Designing a nanobody against dihydrofolate reductase

The target is dihydrofolate reductase from Patellogastropoda.

Target sequence: MKIVTAMCNESRGIGFKNALPWPKLPGDYKHYRGLVAPKYTGEKTANIKGRLTWLSTDHSESNQPGVINIVITTLPKESLKSSKVHYTSESLSEAHQLALECGIKEDNIWIMGGHGIYKDAIAHPECSHLYLTRIYKEFDSDVTLPAFEHQFQKKRDLTIPDNVQEENGVRYQFEVYERT

Starting nanobody binder, numbered sequentially along the chain: QVQLQESGGGLVQPGGSLRLSCAASGFLGNVDSYGWFRQAPGKEREFVAASFPPIESTNYADSVKGRFTISTDNAKNTVYLQMNSLNSGDTAVYYCAAKVSSSRGYRGISDMDYWGQGTQVTVSS

All structures and binding effects described here are predicted by computation, not measured.

Step 1. Replacing D with P at binder position 32, in CDR1, greatly reduces predicted binding. In the parent, D32 forms a salt bridge with target K77, lies against target Y87 and makes a backbone hydrogen bond to it. Proline has no charge and constrains the backbone, which may disturb both polar interactions. The variant cannot be placed reliably on the target, and D32 stays.

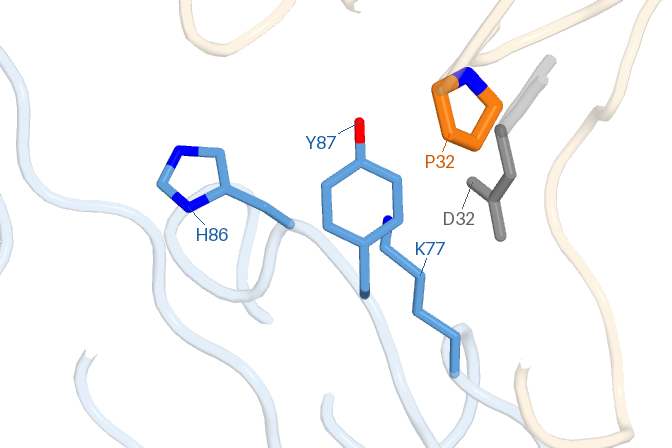
D to P at position 32 beside target K77, H86 and Y87, with the old side chain gray, the new one orange and target residues blue. Only one of the repeated predictions is pictured each time, with dashes for its possible hydrogen bonds; the text counts only contacts that most of the models share.

Step 2. The replacement of F with R at position 52, in CDR2, is predicted to be strongly deleterious. F52 rests against target Y87, E101 and C102, spanning a strand and a helix. Arginine might pair with the glutamate, but a flexible, charged chain is probably a poor substitute for a nonpolar ring here. No dependable binding mode emerges, and the parent is kept.

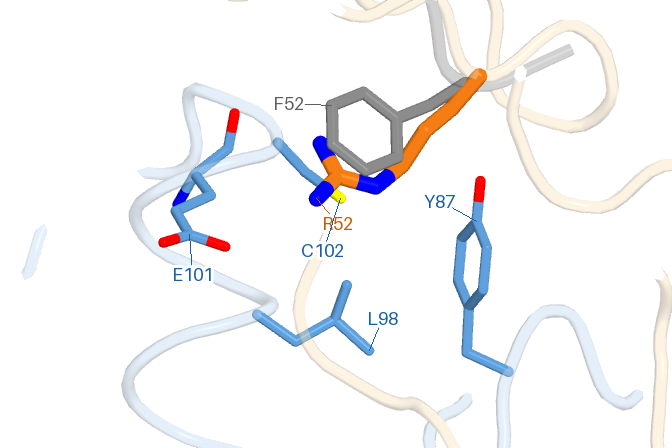
F to R at position 52, overlaid on the parent's pose, with target Y87, L98, E101 and C102.

Step 3. With F to H at position 52, the design scores far below the parent. Histidine keeps a flat ring, but a smaller and more polar one, and the binder's placement becomes uncertain. This suggests that the surface around target Y87 and C102 needs the size or hydrophobicity of phenylalanine as well as its aromatic character. F52 remains.

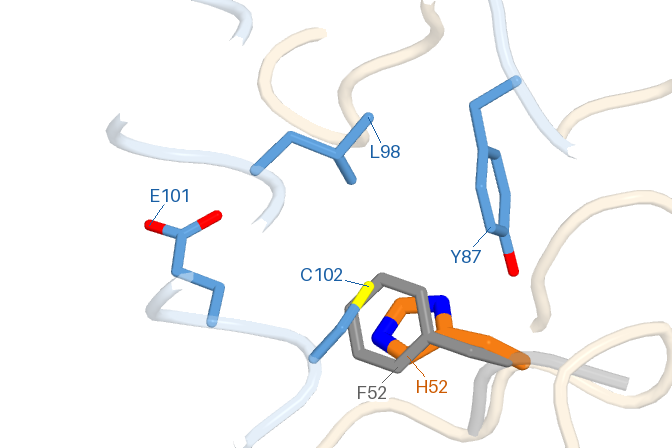
F to H at position 52, superimposed on the parent's pose, with target Y87, L98, E101 and C102.

Step 4. Two CDR3 replacements, R to H at position 107 and I to K at position 109, together make predicted binding much weaker. In the parent, R107 forms a salt bridge with target E90 and lies against target E94, while I109 only grazes target E101. Histidine is shorter than arginine and mostly uncharged, and lysine puts a charge where there was none. The complex is too uncertain to show which matters, and neither is adopted.

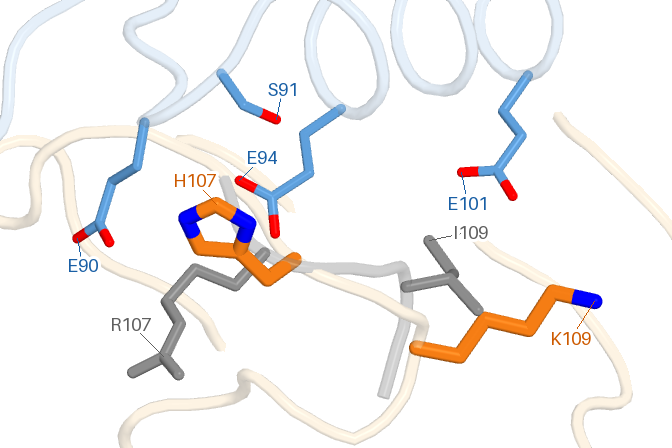
R to H at position 107 and I to K at position 109, overlaid on the parent's pose, with target E90, S91, E94 and E101.

Step 5. Combining D to W at position 32 with S to W at position 103, in CDR3, sharply reduces predicted binding, so both are dropped. Like proline in step 1, W32 cannot form the salt bridge with target K77. S103 only brushes target P76 and K77, and a large ring may not fit there. Either change could account for the lack of a reliable pose.

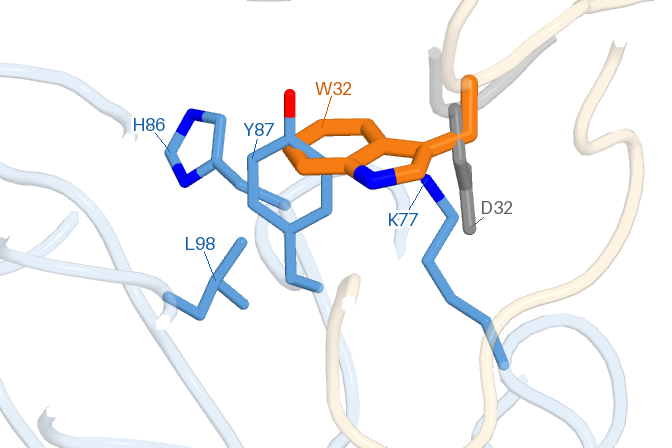
D to W at position 32, superimposed on the parent's pose, with target K77, H86, Y87 and L98.

Step 6. The design with F to I at position 52 and Y to W at position 106, in CDR3, scores well below the parent, by a large margin. Y106 shares a backbone hydrogen bond with target T88, rests on target E94 and L98, and hydrogen bonds to target E101. Tryptophan adds bulk against this helix, while isoleucine removes the flat ring at 52. The variant has no trustworthy pose to separate these effects, and the parent stands.

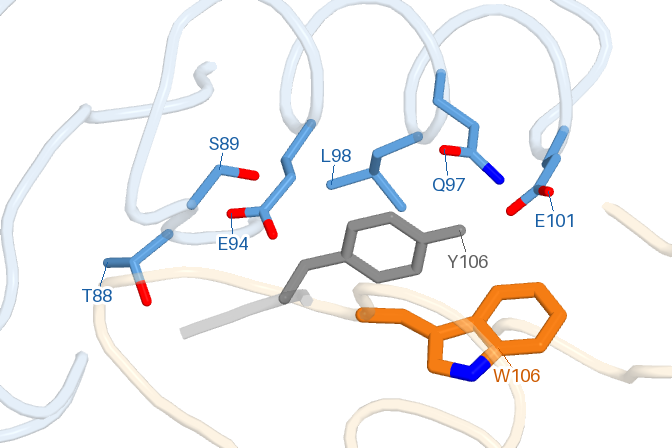
Y to W at position 106, overlaid on the parent's pose, with target T88, S89, E94, Q97, L98 and E101.

Step 7. Replacing I with A at position 55, in CDR2, and Y with H at position 106 improves predicted binding. A55 keeps the backbone hydrogen bond to target K44 and the packing on target I68, Y87 and C102, but gives up target H86, which binder P54 now contacts. H106 keeps target T88 and L98, losing the contact with target E94 and the hydrogen bond to target E101. Binder I109 now lies against that glutamate and makes a backbone hydrogen bond to it. Smaller side chains may let the loops settle differently, although neither replacement can be credited alone. This design becomes the parent.

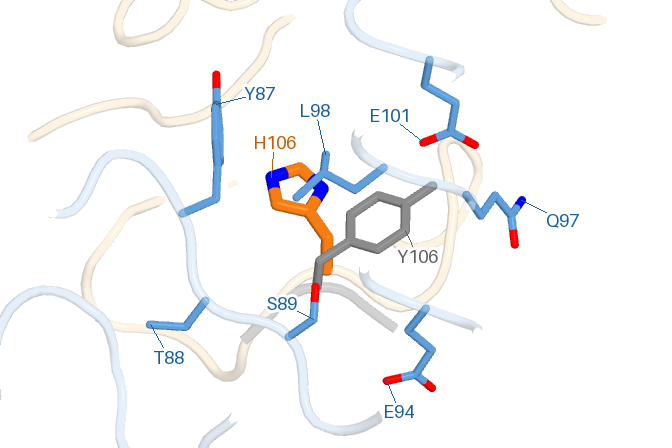
Y to H at position 106, with target Y87, T88, S89, E94, Q97, L98 and E101.

Step 8. Predicted binding is weaker with S to H at position 102, in CDR3, and I to L at position 109. Binder S102 lightly touches target P76 and E78, and H102 only skims E78. L109 makes no lasting contact, so the packing and backbone hydrogen bond to target E101 disappear. That loss is a plausible cause, but the histidine may contribute too. The parent is retained.

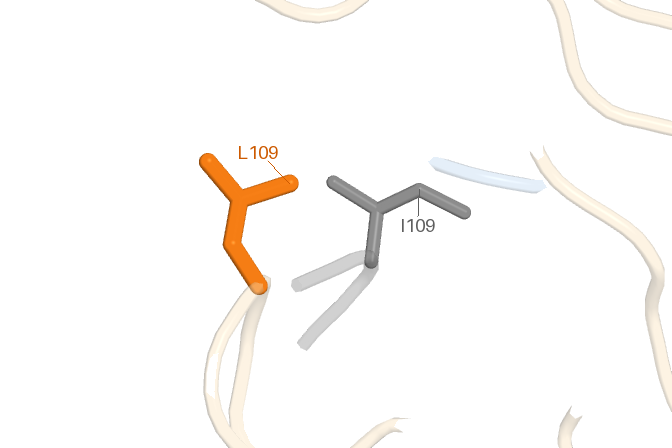
I to L at position 109, with the parent laid onto the new pose and no target residue near enough to be drawn.

Step 9. The pair S to W at position 103 and G to E at position 108, in CDR3, is predicted to be highly deleterious, and both are discarded. S103 makes only glancing contact with target P76, as G108 does with target Q97 and E101. A glutamate at 108 could repel target E101 and restrict the loop. W103, also present in step 5, may be too bulky, but it is not tested alone. The binding mode is left unresolved.

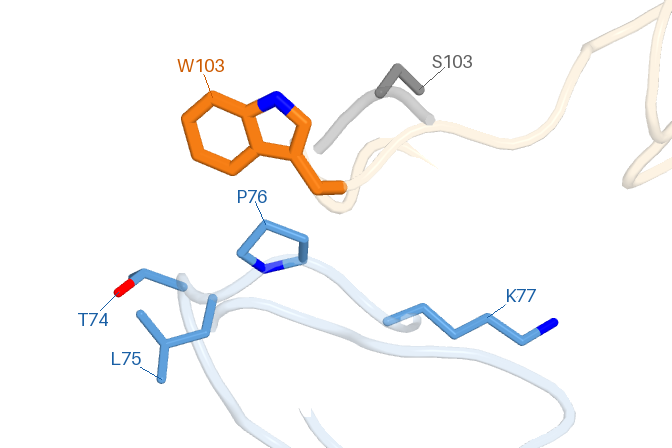
S to W at position 103, with target T74, L75, P76 and K77.

Step 10. Changing S to I at position 101, in CDR3, greatly weakens predicted binding. Binder S101 sits against target E78 in this parent, and in the starting design it also hydrogen bonds to target K77. A larger, nonpolar side chain probably suits this charged stretch of helix poorly. The variant finds no convincing placement, so the serine stays.

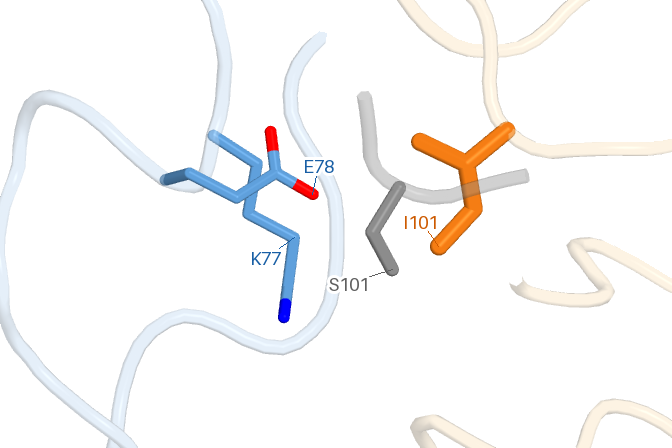
S to I at position 101, with target K77 and E78.

Step 11. With P to T at position 54, in CDR2, the design scores far below the parent. P54 lies against target H86 and Y87. Threonine is more polar and frees the backbone, so it may lose both the ring packing and the loop shape that supports it. The pose is no longer well defined, and P54 is kept.

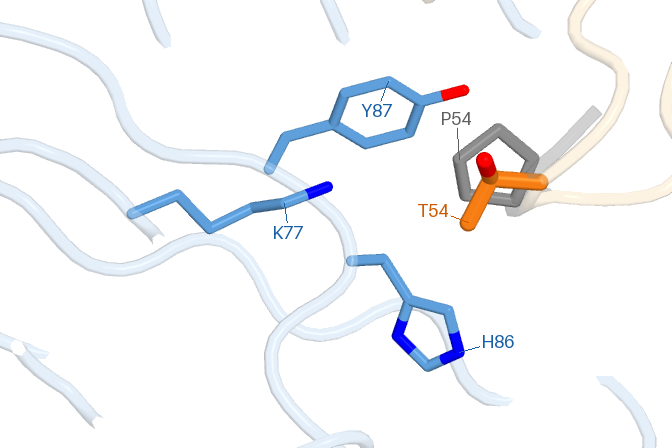
P to T at position 54, with target K77, H86 and Y87.

Step 12. On its own, R to H at position 107 is predicted to be beneficial. The salt bridge with target E90 and the packing on target E94 go, and H107 only grazes target Y87, T88 and L98. Binder H106 loses its backbone hydrogen bond with target T88 but gains contact with target Q97, and binder E56 gains a backbone hydrogen bond to target K44. These exchanges do not clearly explain the improvement. The result casts suspicion on K109 in step 4, though the parent there was different. H107 is carried into the new parent.

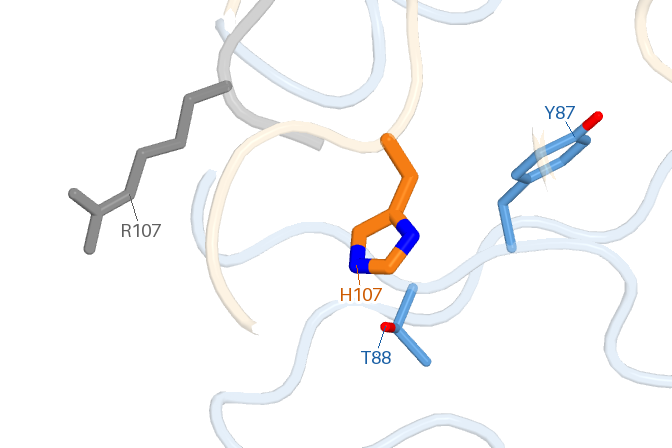
R to H at position 107, with the parent laid onto the new pose, beside target Y87 and T88.

Step 13. Predicted binding is much reduced by F to Y at position 52 together with S to W at position 101. Tyrosine adds a hydroxyl to the ring that rests on target Y87, E101 and C102. Tryptophan removes the serine that hydrogen bonds to target K77 in this parent. Both positions have already proved sensitive, and with no reliable model of the complex, either could be responsible. Neither is retained.

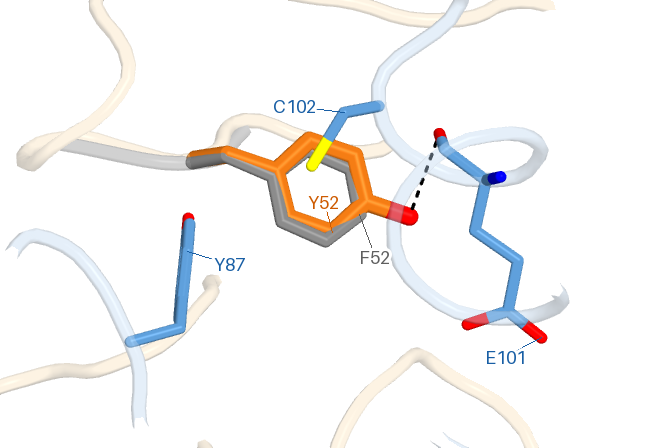
F to Y at position 52, with target Y87, E101 and C102.

Step 14. Replacing S with L at position 57, in CDR2, leaves predicted binding essentially unchanged. S57 hydrogen bonds to the backbone of target C102, whereas L57 packs against target K44, C102 and I104. Binder E56 also loses its backbone hydrogen bond to target K44. The added packing appears to offset the lost polar contacts, and the parent keeps its serine.

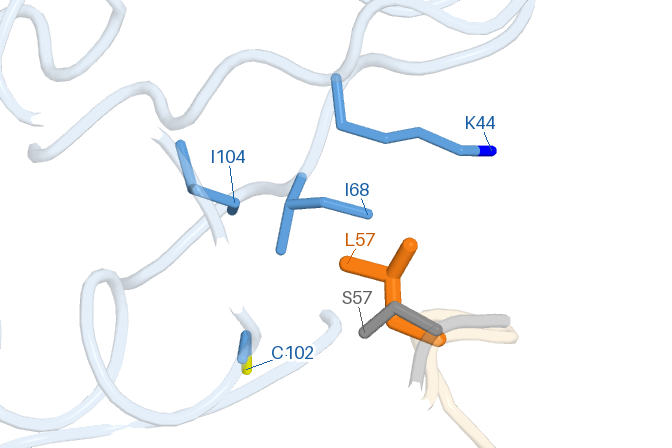
S to L at position 57, with target K44, I68, C102 and I104.

Step 15. The replacement of S with D at position 102 is predicted to be strongly deleterious. In this parent, binder S102 makes a backbone hydrogen bond to target E78. Aspartate would bring a negative charge close to that glutamate, and since histidine here also accompanies a loss in step 8, size may matter too. No credible pose is found, and S102 stays.

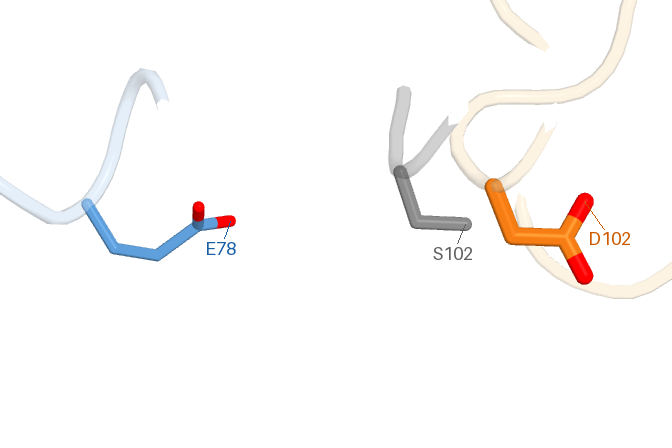
S to D at position 102, with target E78.

The best design is the one from step 12, carrying I to A at position 55, Y to H at position 106 and R to H at position 107. Its predicted binding is far stronger than that of the starting design, and its interface is modelled with moderate confidence.

Final sequence: QVQLQESGGGLVQPGGSLRLSCAASGFLGNVDSYGWFRQAPGKEREFVAASFPPAESTNYADSVKGRFTISTDNAKNTVYLQMNSLNSGDTAVYYCAAKVSSSRGHHGISDMDYWGQGTQVTVSS

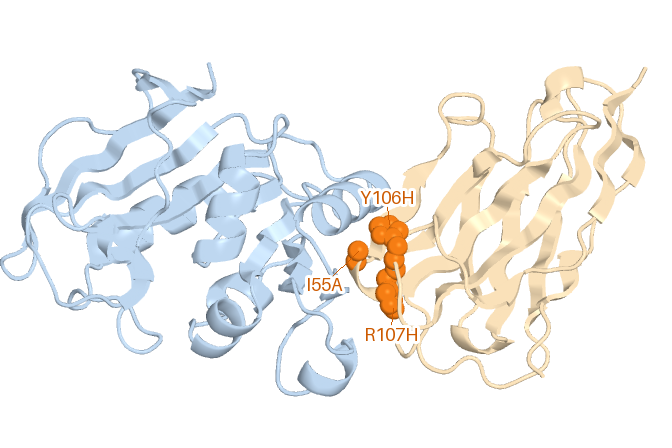
The whole final complex, with the target pale blue, the binder pale orange and the side chains that differ from the start as orange spheres.

The predictions favor a binder that covers target Y87 and the neighboring helix from Q97 to C102. Phenylalanine at binder position 52 and proline at 54 supply nonpolar packing, and aspartate at 32 pairs with target K77. Small, polar serines at binder positions 101 and 102 suit target K77 and E78. Alanine at 55 and histidine at 106 are favored as a pair, with isoleucine at 109 lying against target E101. Position 107 does better with histidine than arginine, while binder R104 still pairs with target E90. Binder A55, E56 and N59 add hydrogen bonds to target K44 or E101, and position 57 accepts serine or leucine.

The predictions argue against a charged or polar substitute for F52, proline at 32, threonine at 54, a large nonpolar residue at 101 and an acid at 102. Tryptophan at 32, 103 or 106, glutamate at 108, and lysine or leucine at 109 also warrant caution, although each is disfavored only in combination with another replacement.